User: The target is an ANTAR domain-containing protein from an unclassified Streptomyces, possibly just one domain of it: MDRSRSTAPARGEAPASPGGAGPARRIGELRREARRLQEALVSHAVVDQATGVIITLGALRPDEGLEVLRSVSRRTGRALADVARLIVEWPSRDRLPDDVGPALRAALEEAGGG

The starting binder is a nanobody, numbered sequentially along its chain: QVQLVESGGGLVQAGGSLRLSCAASGRTSNLVGMGWFRQAPGKEREFVAAISLLNGRTYYADSVKGRFTISRDNAKNTVYLQMNSLKPEDTAVYYCAAFGSYLKNPTVAEDYDYWGQGTQVTVSS

Predicted complex (target, then binder):
């Protein structure tokens, strides 16, 4: 009976041995990684949404919108995703913060070549 | 809070010209669009012209196309309405208006958040 009984790739059943600390740590690591990935997807999505808004507002080529958003981020010192969120939420708030509005106007004028 | 002040109204003969100005003050950096509406006695307020403060696109009522020109001075937060070939039918109180967000229709008065006090334009025949 020389057949190795190594368990094939898990079918979702966790070992019951002292490795209970090992599986619990692996689950914790996976949950943290999943949160990081989810946060990155949300941030990317809101940046894409804001880019679309900016393209429309500035009558820009599609490839120009992200650079305008980056320019606003540089001018204000705010994170790119935070600027994006402010732009997307602008209609519901009916205003931009006092530093963001002027930065957006300046960035749009720069992109349009004056 | 944004304040709008119109100037340039007055009495002019038919065929003449006037230039209206609207100066915006206060928290103007968030403004997206500015426009002009007019109201004659006994009539509803009607759209005249509008301009995007972000991309410079202009909008005109059919009744004024080719005769009126809206423009802006980016540095002064001021818009102008050059009115040429004026007719008695253009007689009205002209109101400057502005809005501070996207998803607004610049031809619809109800979409404007800020309003001036108005300036009288009278065109005599």

Where do they meet?

Model: The site includes the target's helical residues L57, G58, W90, P91, G101, P102, R105 and L108, and its loop residues A59, D94, R95, L96 and D98. It combines a hydrophobic patch with several charges, and all three of the binder's CDR loops reach it. Every structure and binding outcome here is computed, not measured.

User: The first candidate makes the swaps L53I, G100Q and Y102F in the binder. L53 grazes target R105, and G100 makes a backbone hydrogen bond to target W90. Y102 lies against target V53, L57, W90 and P91 and hydrogen-bonds to the backbone of I87 and V88. What happens?

Model: Predicted binding is weaker, and the model cannot place the binder reliably. Losing the tyrosine hydroxyl or glycine's flexibility could matter, but the three swaps cannot be separated. The start remains the running best.

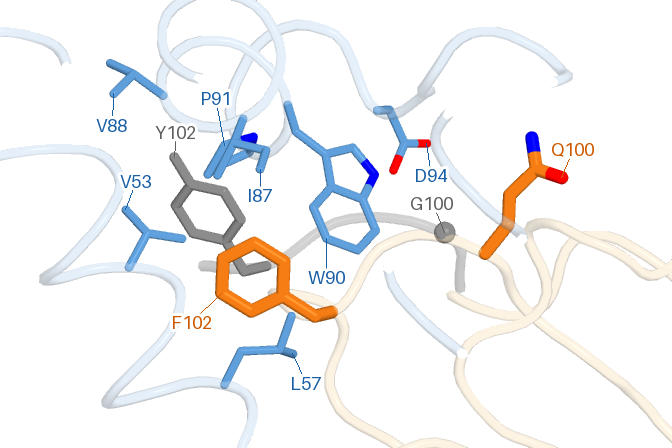
Y102F and G100Q near target L57, I87, V88, W90 and P91, with old side chains gray, new ones orange and target residues blue. These views use one predicted model apiece and draw its polar contacts as dashes; the text goes by what most predictions agree on, which may be fewer bonds.

User: How about S101F, Y102F and K104Q in CDR3? S101 brushes target W90, P91 and D94, Y102 has those same contacts, and K104 just reaches target D94.

Model: This candidate is predicted to bind worse, with no dependable pose. Added bulk and a lost positive charge near the target's D94 are possible causes, as is the missing hydroxyl.

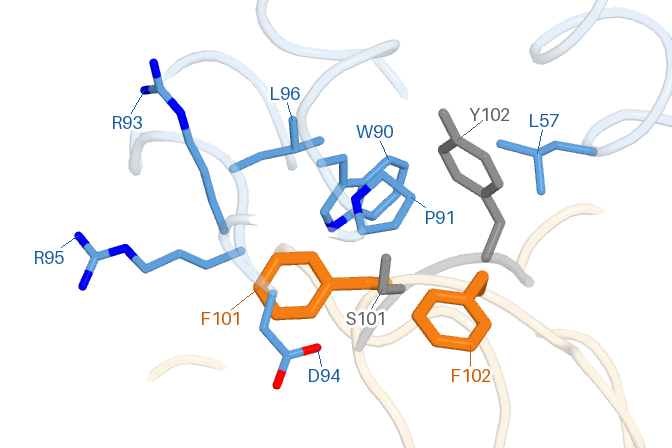
Y102F and S101F beside target W90, P91, D94 and R95.

User: And V32Y alone? That CDR1 valine rests against target W90.

Model: The predicted effect is negative, and the binder's placement is uncertain. The larger ring may not fit with the other loops as they stand.

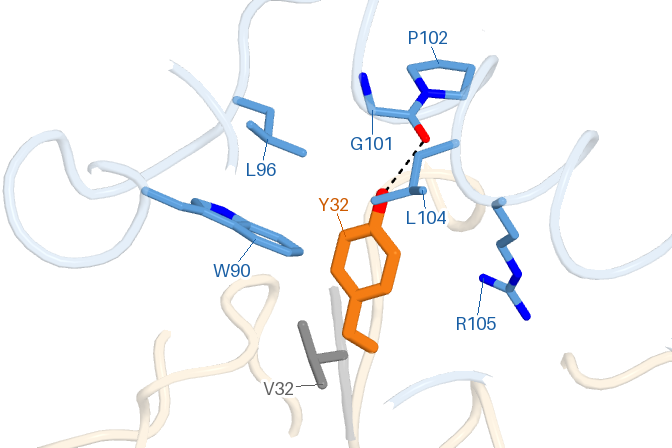
V32Y among target W90, L96, G101 and R105.

User: What about V32Y with S101R and L103P? V32 touches target W90, S101 skims W90, P91 and D94, and L103 leans on target P91.

Model: Together they are predicted to stabilize the complex greatly, and this becomes the running best. Y32 spans the target's W90, G101 and R105. R101 lies along target D94 and R95, forming a salt bridge with D94, while P103 sits against target L57 and W90.

The surroundings shift too. Binder Y102 gains a backbone-to-backbone hydrogen bond with target D94, L53 settles against target R105, and N30 moves from target L96 to P102. Binder G100 loses its bond to W90. Since V32Y alone is unfavorable, the gain probably depends on the CDR3 swaps, perhaps with proline shaping the loop and arginine holding it to the target.

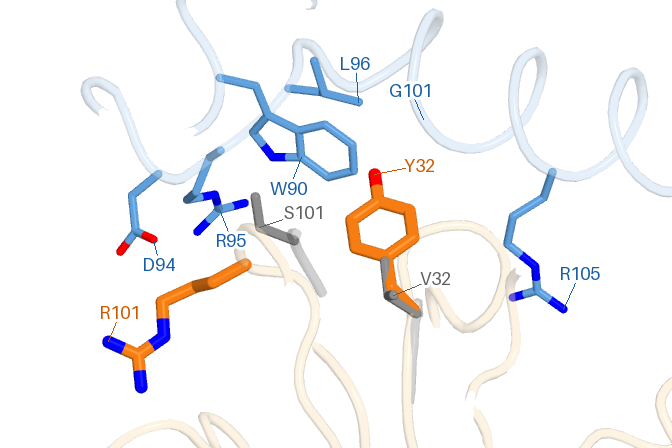
S101R and V32Y with target W90, D94, R95, G101 and R105.

User: From that design, what do R27W, S29D and L54K do? R27 forms a salt bridge with target D98, S29 touches target P102, and L54 contacts target L108.

Model: Predicted binding is much weaker, and no reliable pose emerges. The swaps remove a charge pair and put charges beside two nonpolar target residues, any of which could be costly.

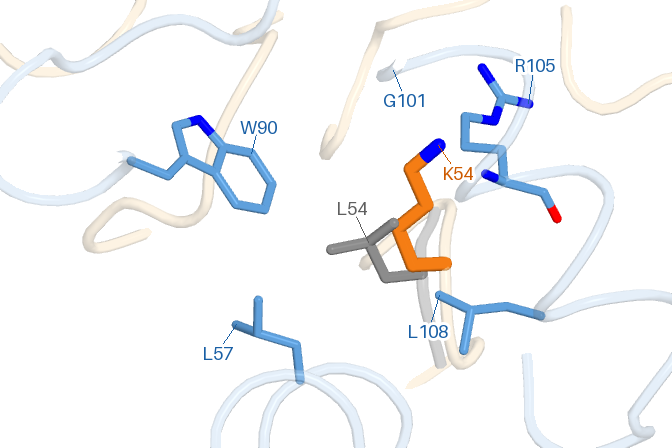
L54K near target L57, R105 and L108.

User: Take Y32V, L54F and R101S. Y32 covers target W90, G101 and R105, L54 meets target L108, and R101 runs along target D94 and R95, pairing with D94.

Model: They are predicted to destabilize the complex severely, leaving its arrangement unclear. Two long side chains shrink, which probably sacrifices contact, and phenylalanine may crowd the space beside target L108.

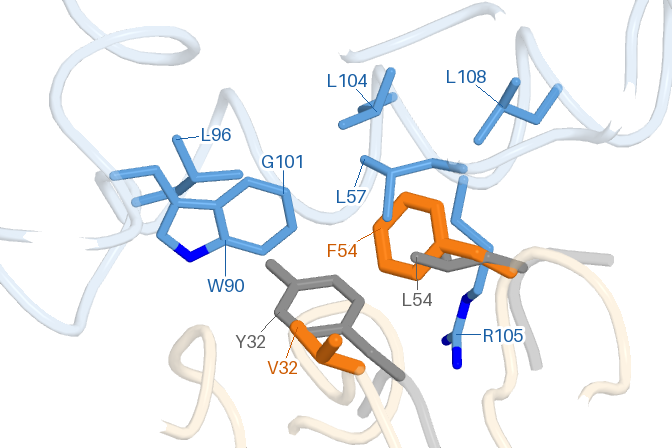
L54F and Y32V near target L57, W90, R105 and L108.

User: What of D111S? This CDR3 aspartate has no steady contact with the target.

Model: The predicted effect is positive, so the swap joins the running best. Serine makes no steady contact either, so direct contacts do not explain the gain. Removing a negative charge might influence the loop's shape or the binder's overall electrostatics.

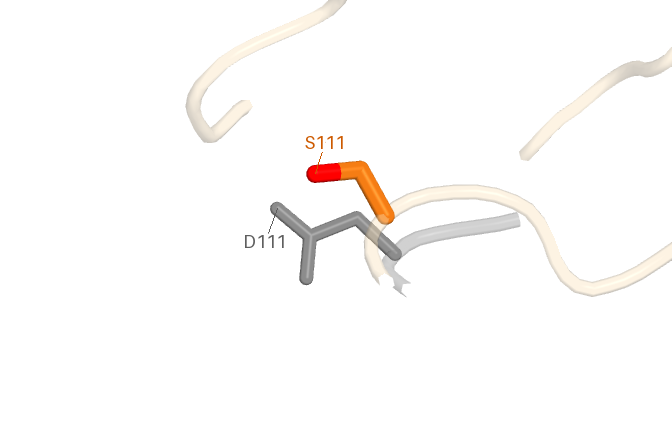
D111S, with no target residue close enough to be drawn.

User: Now R101S, Y102H and D113Y. In the current model, R101 lies against target D94 and R95, close to the latter's like charge. Y102 touches target L57, W90, P91 and D94, with the backbone bond to D94, and D113 forms a salt bridge with target R95.

Model: This candidate is predicted to bind far worse and has no trustworthy pose. It removes the acidic partner of target R95, shortens the arginine and puts a smaller, more polar ring on the hydrophobic patch. The individual costs are unknown.

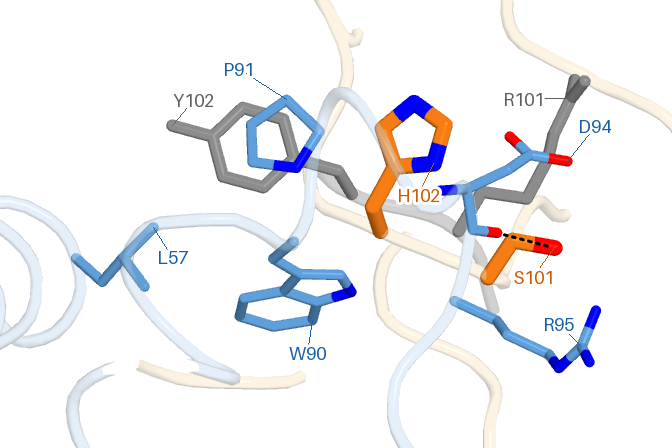
Y102H and R101S beside target L57, W90, P91, D94 and R95.

User: And L31D, R101N and Y102I? L31 makes a backbone hydrogen bond to target R105, R101 flanks target D94 and R95, and Y102 covers target L57, W90, P91 and D94.

Model: The predicted effect is strongly negative, with the binding position unresolved. An aspartate near target R105 might look attractive, but the existing bond uses the binder's backbone and needs no charged side chain. The loss could equally come from giving up the arginine or the flat aromatic ring.

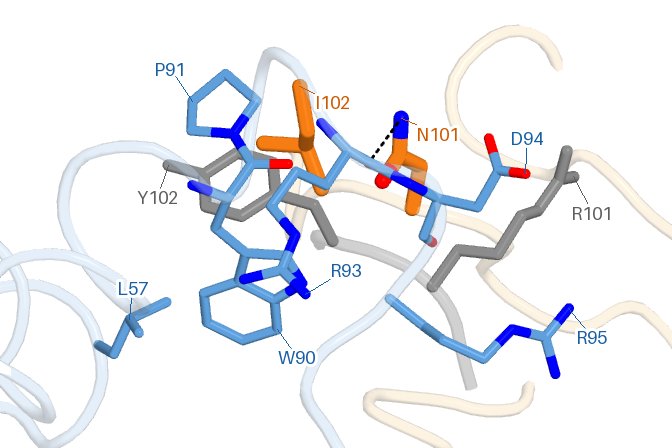
Y102I and R101N near target L57, W90, P91, D94 and R95.

User: What about just L54I, at the CDR2 leucine touching target L108?

Model: Predicted binding is far weaker. I54 still touches target L108 and adds L57, and binder Y32 gains a hydrogen bond to the backbone of target G101. However, Y32 loses contact with target R105, and binder N55 with target A59. Isoleucine branches closer to the backbone than leucine and may nudge neighboring residues out of place, though these modest shifts do not fully explain so large a drop.

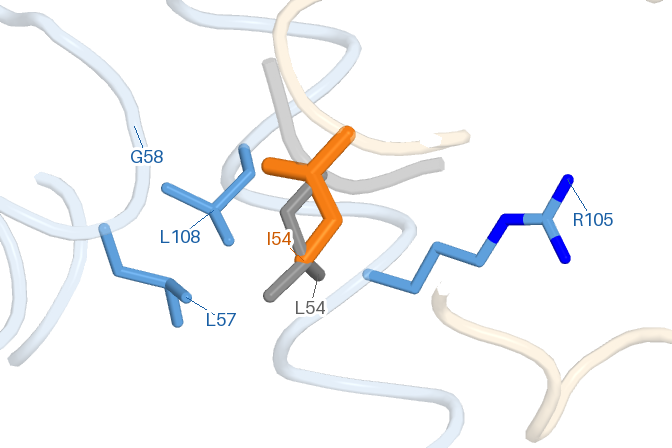
L54I with target L57, G58, R105 and L108.

User: Consider Y32I, G100S and P103L. Y32 contacts target W90, G101 and R105, G100 lightly touches target R95, and P103 rests on target L57 and W90.

Model: The set is predicted to destabilize the complex heavily, and the model finds no settled pose. Glycine and proline both have unusual backbone preferences, so replacing them may reshape CDR3. Isoleucine also lacks tyrosine's reach.

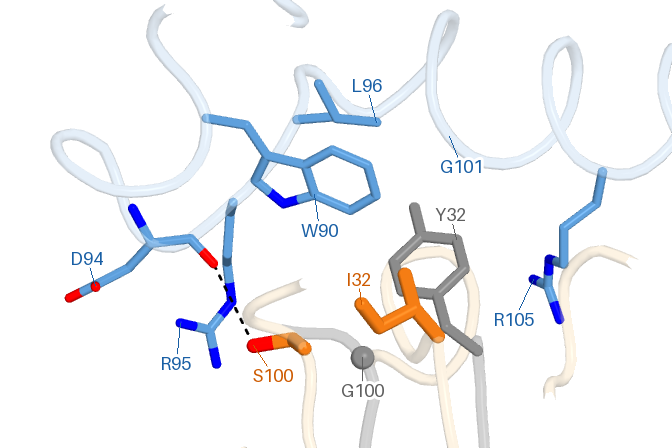
Y32I and G100S near target W90, R95, G101 and R105.

User: How do S29V, Y102L and D113L fare? S29 meets target P102, Y102 lies over target L57, W90, P91 and D94, and D113 pairs with target R95.

Model: The candidate is predicted to bind much worse, without a credible pose. Although all three replacements are hydrophobic, they probably cannot make up for a lost aromatic face and salt bridge.

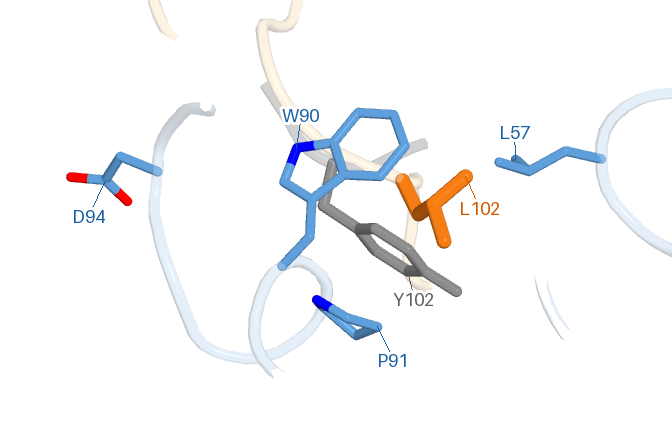
Y102L against target L57, W90, P91 and D94.

User: And L31I alone, where the binder's backbone bonds to target R105?

Model: Predicted binding is about the same, and the running best keeps leucine. I31 preserves the hydrogen bond, as suits a contact made by the main chain.

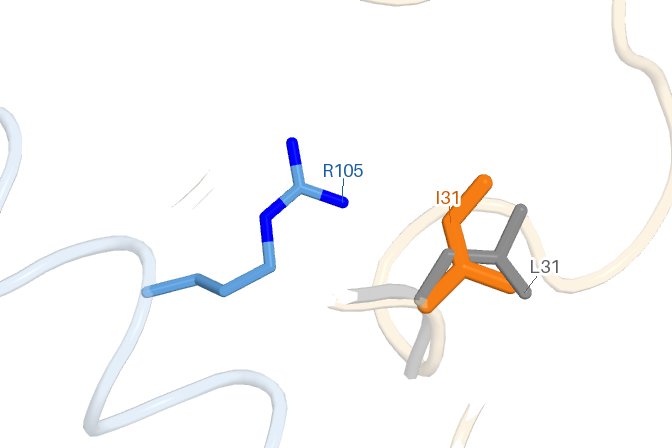
L31I beside target R105.

User: What does Y102F do by itself? The tyrosine contacts target L57, W90, P91 and D94, and their backbones bond at D94.

Model: The predicted effect is neutral, so tyrosine stays. F102 retains the backbone bond and the contacts with target L57, W90 and P91, losing only the packing against D94. The hydroxyl seems dispensable here. That need not hold for the starting design, where this residue makes different hydrogen bonds.

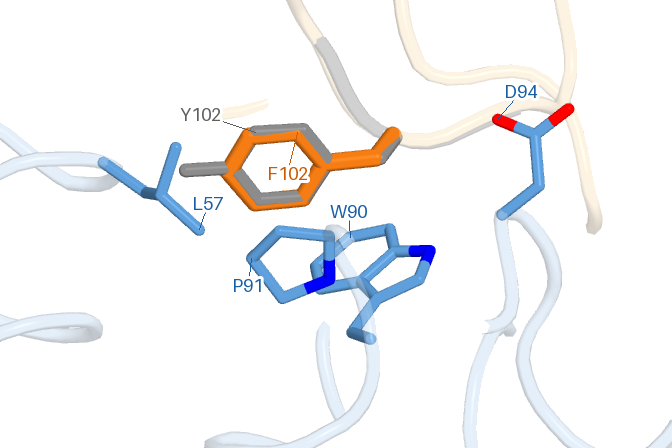
Y102F with target L57, W90, P91 and D94.

User: How about Y32W, replacing the ring that touches target W90, G101 and R105?

Model: It is predicted to destabilize the complex. W32 keeps those contacts and also reaches target L96 and L104. Binder Y102 gains a backbone hydrogen bond to target D94, but binder R101 no longer lies against target R95. The larger ring may displace CDR3, so touching more residues need not mean a better fit.

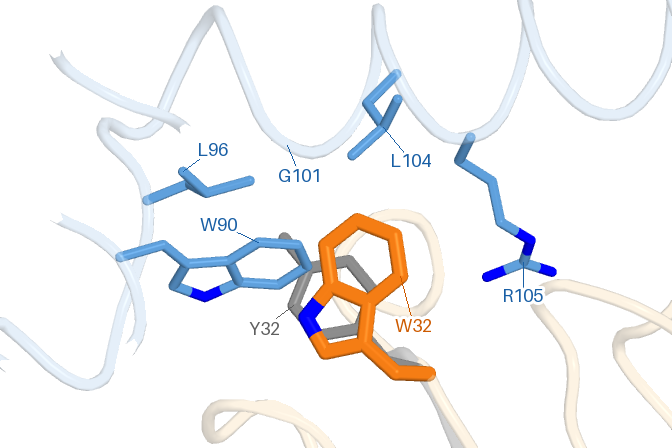
Y32W among target W90, L96, G101, L104 and R105.

User: And Y32V, F99L and R101S? Y32 spans target W90, G101 and R105, F99 has no steady target contact, and R101 lies along target D94 and R95.

Model: Predicted binding is weaker. V32 reaches only target W90, S101 still touches target D94 and R95, and L99 stays out of steady contact. Binder K104 gains a salt bridge with target D94, while P103 loses target L57. Thinner coverage of the hydrophobic patch is a plausible cause, though no swap is isolated. The earlier candidate combining Y32V and R101S with L54F has a larger predicted loss, which hints again that position 54 is sensitive.

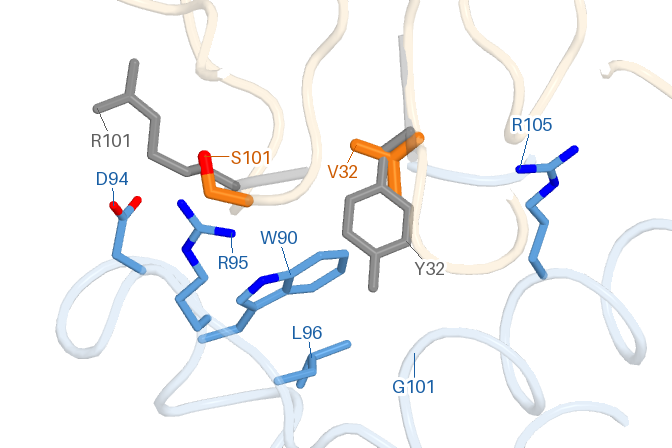
R101S and Y32V near target W90, D94, R95, G101 and R105.

User: Which design is best overall?

Model: The one carrying V32Y, S101R, L103P and D111S. It is predicted to bind far better than the start, and its interface is modelled with confidence.

Its sequence is: QVQLVESGGGLVQAGGSLRLSCAASGRTSNLYGMGWFRQAPGKEREFVAAISLLNGRTYYADSVKGRFTISRDNAKNTVYLQMNSLKPEDTAVYYCAAFGRYPKNPTVAESYDYWGQGTQVTVSS

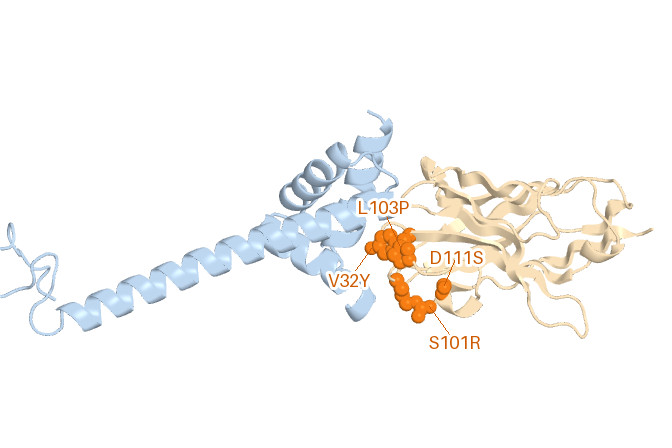
The whole final complex, with the target pale blue, the binder pale orange and the side chains that differ from the start as orange spheres.

User: What does this target want from a binder?

Model: The predictions favor covering the target's L57, W90 and P91 with an aromatic ring at binder position 102, either tyrosine or phenylalanine, followed by proline at 103. They favor tyrosine at 32, spanning target W90, G101 and R105, but that benefit appears only in company with R101 and P103. Leucine is preferred at 54, against target L108, while 31 bonds through its backbone and accepts leucine or isoleucine.

Around that core, the best model has binder R27 paired with target D98, D113 paired with target R95, and R101 lying along target D94 and R95, though none is tested alone. Away from the contacts, serine is favored over aspartate at 111.

The clearest things to avoid are isoleucine at 54 and tryptophan at 32. Candidates that remove either salt bridge or put histidine or an aliphatic side chain at 102 are also predicted to bind far worse, although each carries other swaps that may share the cost.